# Binding the DUF304 domain-containing protein, change by change

Our target today is the DUF304 domain-containing protein from Alphaproteobacteria.

Target sequence: MSEYALTPETSLETGETVSESFHPDRQTYYRDHAWIAALAMAGGMAILWLMGSPFVWTGAVGGLAAIAVRAFYLASDELAVRWDLTDRRLLGPGPRQVRLERIDKLRTIASAVQIVTIGGEKHLMRYQADPAATRRRIEAQRGAQRQTGDASR

Starting binder: RYRYLSDKRRRLREFLESIARRLLRRGSGGDDPFHDAVVNIVAFVFVVQDFLDDFLDELIEDD

Structure prediction before any mutation:
Amino acid sequence: MSEYALTPETSLETGETVSESFHPDRQTYYRDHAWIAALAMAGGMAILWLMGSPFVWTGAVGGLAAIAVRAFYLASDELAVRWDLTDRRLLGPGPRQVRLERIDKLRTIASAVQIVTIGGEKHLMRYQADPAATRRRIEAQRGAQRQTGDASR
Amino acid sequence: RYRYLSDKRRRLREFLESIARRLLRRGSGGDDPFHDAVVNIVAFVFVVQDFLDDFLDELIEDD
Repeated sequence: MSEYALTPETSLETGETVSESFHPDRQTYYRDHAWIAALAMAGGMAILWLMGSPFVWTGAVGGLAAIAVRAFYLASDELAVRWDLTDRRLLGPGPRQVRLERIDKLRTIASAVQIVTIGGEKHLMRYQADPAATRRRIEAQRGAQRQTGDASR
Repeated sequence: RYRYLSDKRRRLREFLESIARRLLRRGSGGDDPFHDAVVNIVAFVFVVQDFLDDFLDELIEDD
């Protein structure tokens, strides 16, 4: 397999359990790409029109082709990504992990949830069907962890 | 940064470059309007790929 895992490889600590797993939503993935394609087509045509090109239509073809090829080429990997939420950490693809207490903020960017740590690291959970619900679930786990107080974990 | 995405995006770019080389060499027939259209399409495809990759890299900061 690839040297880049799409699912968590991090081992669970003693007593640690996975509370929830987050997967990208296929419908959201293609819906987002449809919007980006429309913008790329409009942008391409606008640029060529402003440049005085007699081939304005090639901007639309180029924009659509760019996004369609990208969407289909990346789909098998992007849709296979998994994030696991545990009682202590959020585990990402491969070696990625974020301790819940080290999360500075969670931001919603279109269909994605951006995880910003106190140390300045940024991670992106893409194509969530309901990014606000994903963010709320992670925040709820952080609250539950704080309620257990100084458990030394 | 996200190494799995970086590798896949690199492979996509290599794939597109391969196709671009085939299309642009086959179309070198002088003043062919079809060749000019293909050049525009190919160029914009790469511009869009670069823009999207740069945008995503701004949102992901992992050393």

Every structure and every outcome here is computed, not measured, so real experiments could show different binding effects.

## The first helix and its neighbors

We begin on the binder's first helix with R11E. For this change the predicted annotation is affinity-neutral, so the starting design remains the best design so far. The binder's R11 rests against the target's Y73, and E11 does the same. That's a full reversal of charge, but the partner is an uncharged aromatic ring, which may be why the model sees little difference. Elsewhere, the binder's N40 picks up a hydrogen bond to the target's T58.

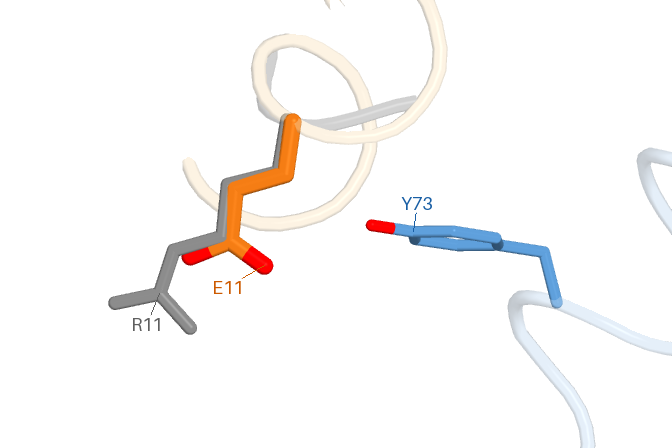
Close-up of R11E beside the target's Y73, with the old side chain in gray, the new one in orange and the target's residues in blue. These views use one predicted model apiece and draw its polar contacts as dashes; a bond that most other predictions lack is treated as absent in the text.

The next variant is R1A + L12I, one change in the leading loop and one on the first helix. With this pair, the complex is predicted to be just as tightly bound, and the starting design stays in place. L12 sits against the target's R70 and Y73; I12 keeps both and adds L74. At the chain's start, R1 makes only slight contact with the target's R96, while A1 forms a hydrogen bond to it through its backbone. Leucine and isoleucine are equally greasy and equal in size, so an even result at position 12 seems reasonable.

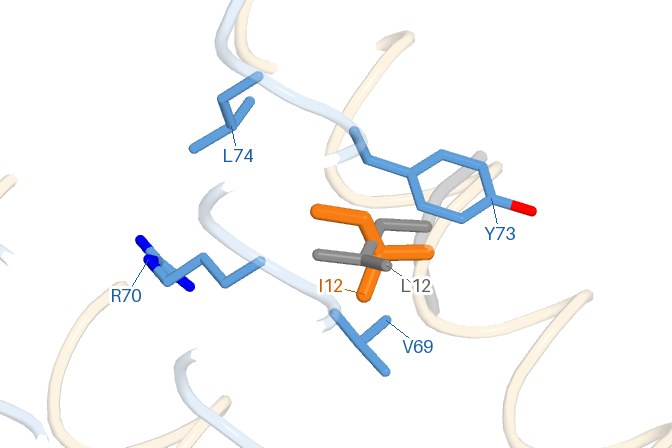
Close-up of L12I, with the target's V69, R70, Y73 and L74.

## Where both helices meet the target

Now the second helix, with L52I. In simulations of the complex, this variant is predicted to bind as favorably as the best design so far, which doesn't change. L52 touches the target's I36 and R70. I52 holds on to R70 but lets go of I36, and further along the helix the binder's L59 loses its contact with the target's L124. The new side chain is still oily and just as large, which perhaps softens those losses.

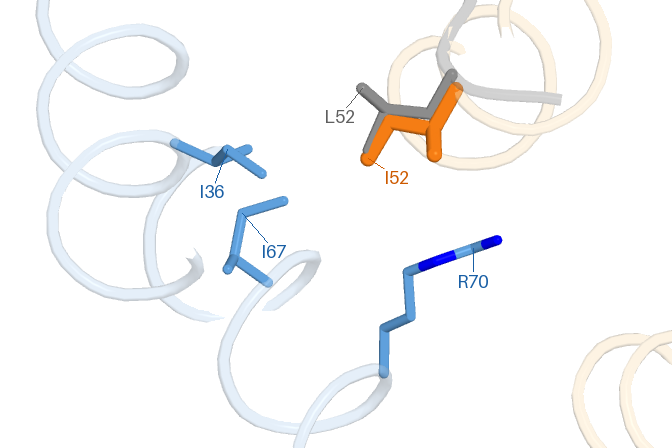
Close-up of L52I, with the target's I36, I67 and R70.

The following variant touches both helices: F15Y + L59V. The predicted annotation is affinity-reducing, and we set the pair aside. F15, on helix 1, packs against the target's V69 and Y73, but Y15 finds no lasting contact there. L59, near the end of helix 2, packs against the target's I109 and L124, while its backbone hydrogen-bonds to Q114. V59 keeps the backbone bond and loses the packing. Valine is smaller than leucine, so it may fill that greasy spot less well, but the two changes came together and we can't say which one costs more.

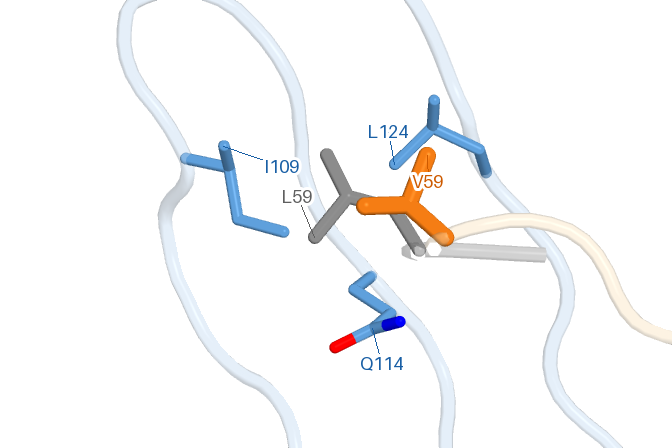
Close-up of L59V, with the target's I109, Q114 and L124.

Back on the first helix and its loop, we have R1S + K8W. With these changes the complex is modelled as just as tightly bound, and the starting design still leads. K8 pairs its positive charge with the target's D77 and also packs on Y73 and L74. W8 gives up the charge pairing and the Y73 contact, and lies instead against L6, L74, D77 and E78. S1 makes no stable contact. Tryptophan's large surface plausibly makes up for the lost charge, and the binder's R11 now forms its own salt bridge with D77.

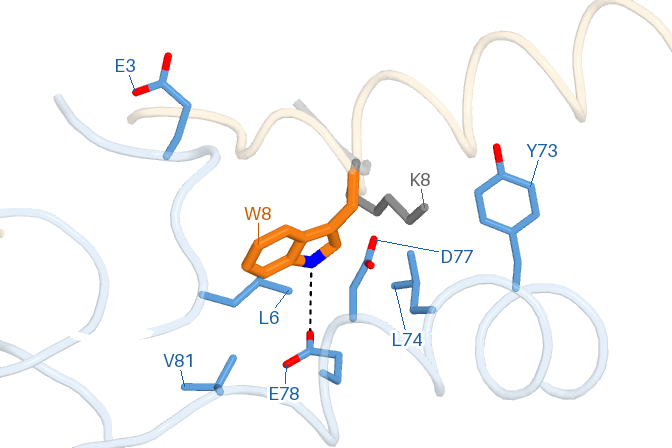
Close-up of K8W, with the target's E3, L6, Y73, L74, D77, E78 and V81.

## Along the second helix

Next comes A37Q + E61H, one change early in helix 2 and one in the closing loop. In simulations with the target, this variant is predicted to bind more favorably than the best design so far, so both changes are carried forward. A37 is small and reaches only the target's W57. Q37 reaches F55, W57 and T58. Meanwhile, E61 has a backbone-to-backbone hydrogen bond with the target's K122, and H61 doesn't keep it. The longer side chain at 37 is a likely source of the gain, though nothing here separates it from E61H.

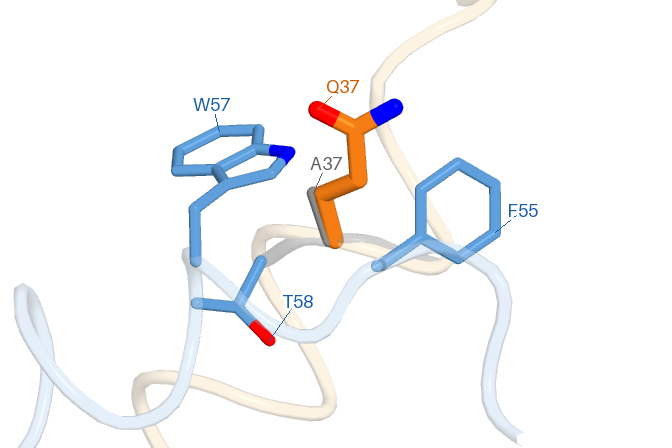
Close-up of A37Q, with the target's F55, W57 and T58.

On that new background we try R11Q + V48I + L56F. The predicted annotation is affinity-reducing, and none of the three is kept. Here the contacts don't offer a clear explanation. Q11 still rests on the target's Y73, I48 on A66 and F56 on R126, just as the old residues did. The shifts are elsewhere: the binder's I41 loses the target's V61, K8 loses L74, and Q37 trades packing on T58 for hydrogen bonds to S53 and T58. We can't tell which change is responsible.

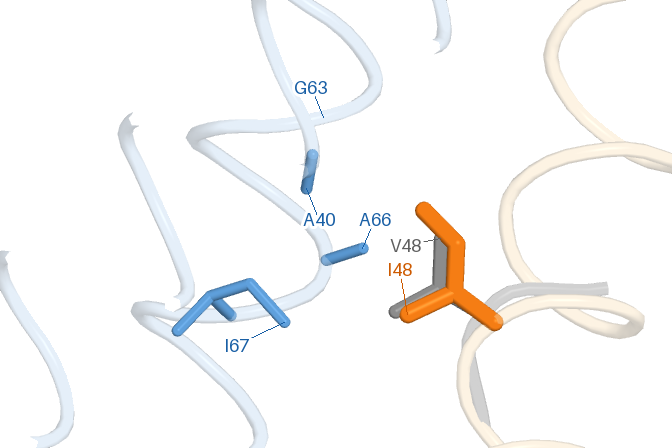
Close-up of V48I, with the target's A40, G63, A66 and I67.

Another triple follows: D7P + Q37P + I60V. With it, the complex is expected to be just as tightly bound, and the best design so far is unchanged. P37 keeps the target's F55 and W57 but loses T58. The binder's N40, one turn further along, now packs on T58 and hydrogen-bonds to it, which may compensate. P7 sits on the target's Y4, which D7 only grazes, and V60 stays on L124 as I60 does.

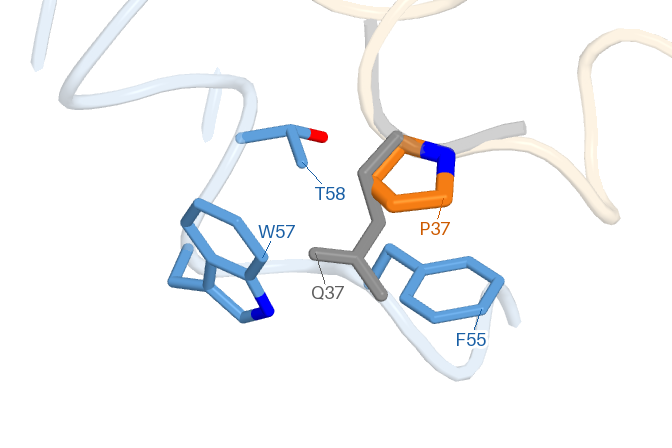
Close-up of Q37P, with the target's F55, W57 and T58.

A single change now, in the middle of helix 2: I41L. In simulations of the complex, this variant is predicted to bind less favorably than the best design so far, so I41 stays. I41 packs firmly on the target's T58 and V61. L41 has only faint contact with T58, G59 and G62, and the neighboring V45 loses its hold on G62. The two side chains are equally large and equally greasy, so the difference probably lies in their shape: isoleucine branches closer to the backbone.

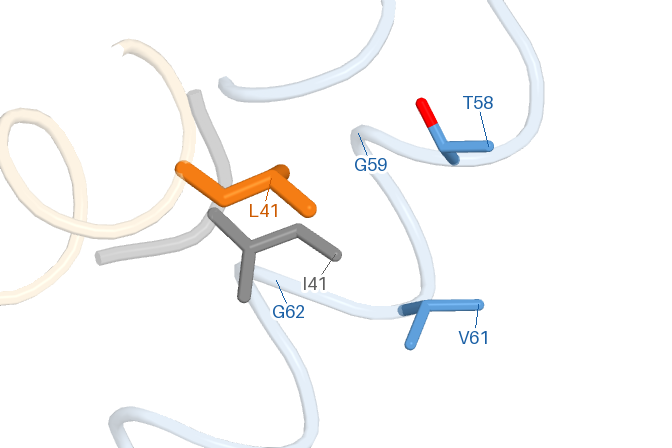
Close-up of I41L, with the target's T58, G59, V61 and G62.

## The end of the second helix and the closing loop

We move to L16G + L59M + I60V. The predicted annotation is strongly affinity-reducing, and all three are dropped. Before the changes, L16 packs on the target's V69, L59 on I109 and L124, and I60 on L124. Afterward the model can't place the binder reliably, so there are no new contacts to interpret. L16G is a fair suspect, because glycine has no side chain to pack with, but L59M came along with it and the blame can't be divided.

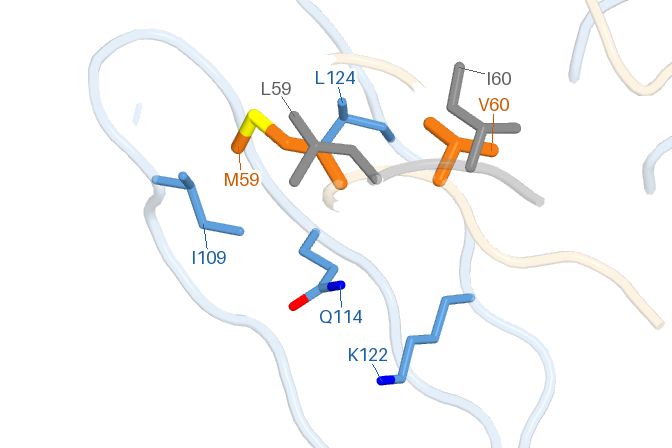
Close-up of L59M and I60V, with the target's I109, Q114, K122 and L124.

Position 59 comes up again in F15W + L59K. With this pair, the complex is predicted to be far more loosely bound, and the best design so far holds. K59 loses everything L59 has: the packing on the target's I109 and L124, and the backbone hydrogen bond to Q114. A charged lysine is a poor match for two greasy partners, which likely hurts. On helix 1, W15 touches the target's V69 where F15 touches Y73, so that change may contribute too.

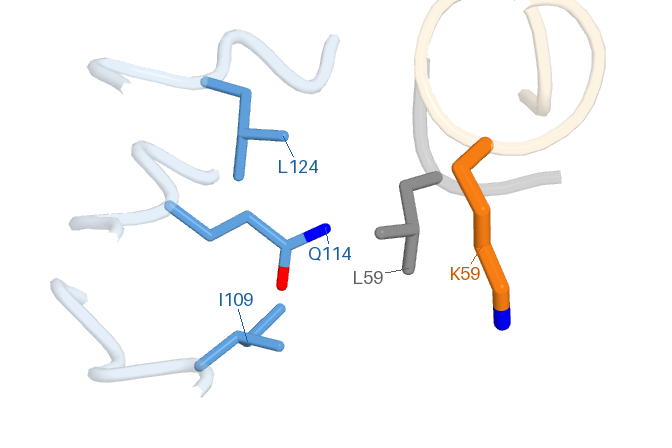
Close-up of L59K, with the target's I109, Q114 and L124.

## The start and middle of the second helix

At the very start of helix 2, we have P33E. In simulations with the target, this variant is predicted to bind more favorably than the best design so far, and it is carried forward. P33 has no stable contact with the target at this stage, while E33 packs on F55. The binder's D36 joins it on F55, and N40 now packs on L48 and hydrogen-bonds to T58. Glutamate's longer, more flexible side chain probably helps it reach F55. This change came alone, so the predicted gain belongs to it.

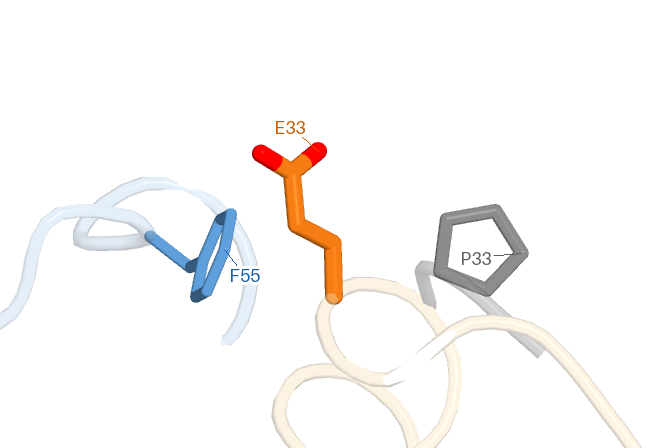
Close-up of P33E beside the target's F55, with the old binder laid onto the new pose.

Then S6A + F44I + D63N. The predicted annotation is affinity-enhancing, and all three join the best design so far. F44, mid-helix, packs on the target's G44, G62 and G63. I44 packs on G44, I47, L48, G59 and G62, so it gains two greasy partners. A6 touches nothing, as S6 did, and N63 loses D63's slight contact with the target's E121. The more compact isoleucine may fit better among these glycines, but the three changes weren't tested separately.

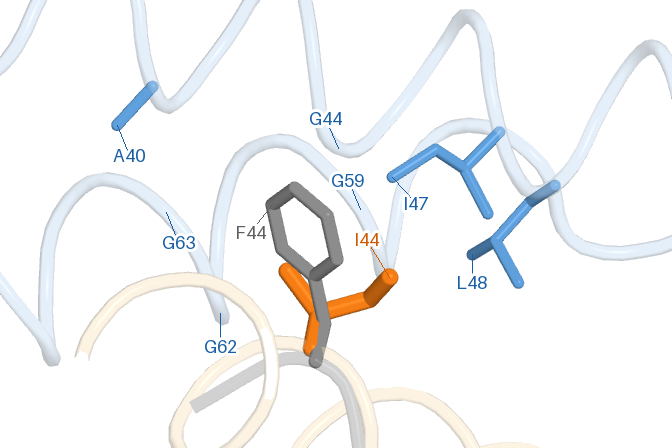
Close-up of F44I, with the target's A40, G44, I47, L48, G59, G62 and G63.

## The first helix and the two chain ends

We return to helix 1 with L12M. With this change, the complex is modelled as just as tightly bound, and L12 is kept. L12 packs on the target's R70, Y73 and L74. M12 keeps the first two and swaps L74 for V69, while the binder's R9 takes up contact with L74. Methionine is also greasy and of similar size, which fits an even result.

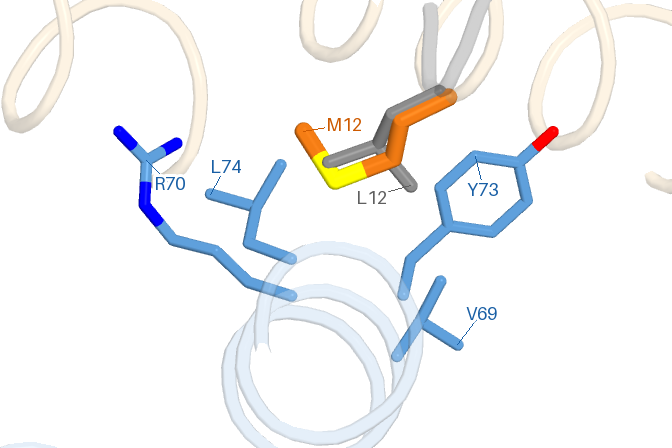
Close-up of L12M, with the target's V69, R70, Y73 and L74.

The next variant is Y2R + D53Y + L59A. In simulations of the complex, it is predicted to bind far less favorably than the best design so far, and it goes no further. Again the model finds no dependable position for the binder, so we only know what was there before. Y2 lightly touches the target's E3 and R96, D53 forms a salt bridge with R70, and L59 packs on I109 and L124. D53Y removes the negative charge that pairs with R70, a plausible cost, but the three effects can't be separated.

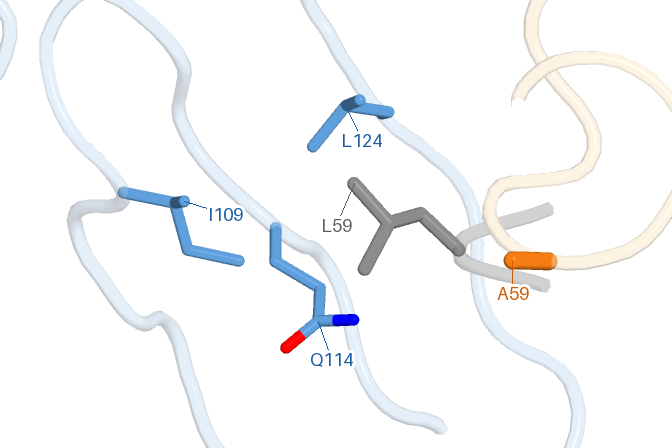
Close-up of L59A, with the target's I109, Q114 and L124.

Now D7P + I60V, near the two ends of the chain. The predicted annotation is affinity-neutral, and neither change is adopted. P7 stays on the target's Y4 as D7 does, and V60 stays on L124 as I60 does. Valine is only slightly smaller and still greasy, so it likely serves L124 about as well. The binder's Y4 gains contacts with the target's V81, P93 and R96, while L16 loses V69.

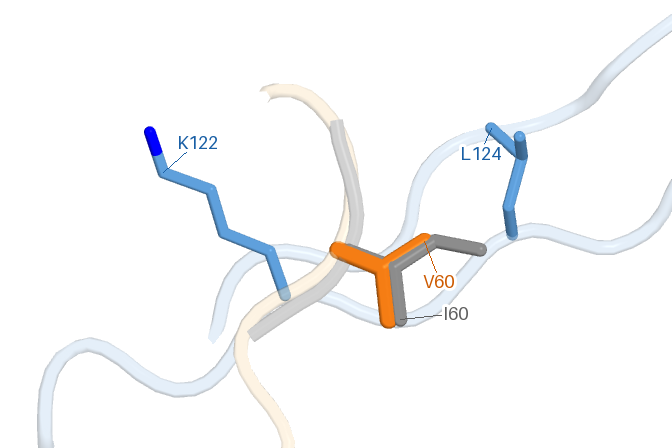
Close-up of I60V, with the target's K122 and L124.

## The whole interface

The best design overall is the one carrying A37Q + E61H + P33E + S6A + F44I + D63N, and it is predicted to bind far better than the starting design.

Final binder: RYRYLADKRRRLREFLESIARRLLRRGSGGDDEFHDQVVNIVAIVFVVQDFLDDFLDELIHDN

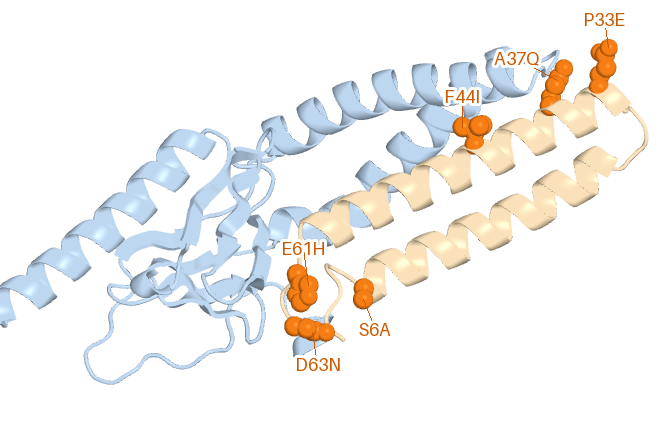
The whole final complex, with the target in pale blue, the binder in pale orange, and the side chains that differ from the start as orange spheres.

## What this target wants from a binder

The predictions favor a second helix that is greasy through its middle. I41 on the target's T58 and V61 is the clearest case, since even leucine does worse there. Position 44, facing the glycines, seems to suit isoleucine better than phenylalanine, though that change had company.

At the start of that helix, the predictions favor side chains long enough to reach F55. E33 earns this on its own; Q37 looks helpful but arrived with E61H, and proline at 37 came out even in a mixed variant.

Near the helix's end, leucine at 59 looks worth keeping for I109 and L124. Valine, methionine, lysine and alanine all appear in variants that fare worse, but always with other changes, so this is a strong suspicion and not a proof. Position 60 seems more forgiving, with valine accepted in two even variants.

On the first helix, position 12 accepts leucine, isoleucine or methionine, so it mainly needs something greasy. F15 and L16 are best left alone, with the same caution about combined changes. K8 and D53 match charges on the target's D77 and R70, although tryptophan at 8 also holds up.

What to avoid, then, is charge against greasy partners, lost bulk where the helices pack, and the assumption that two greasy side chains are always interchangeable.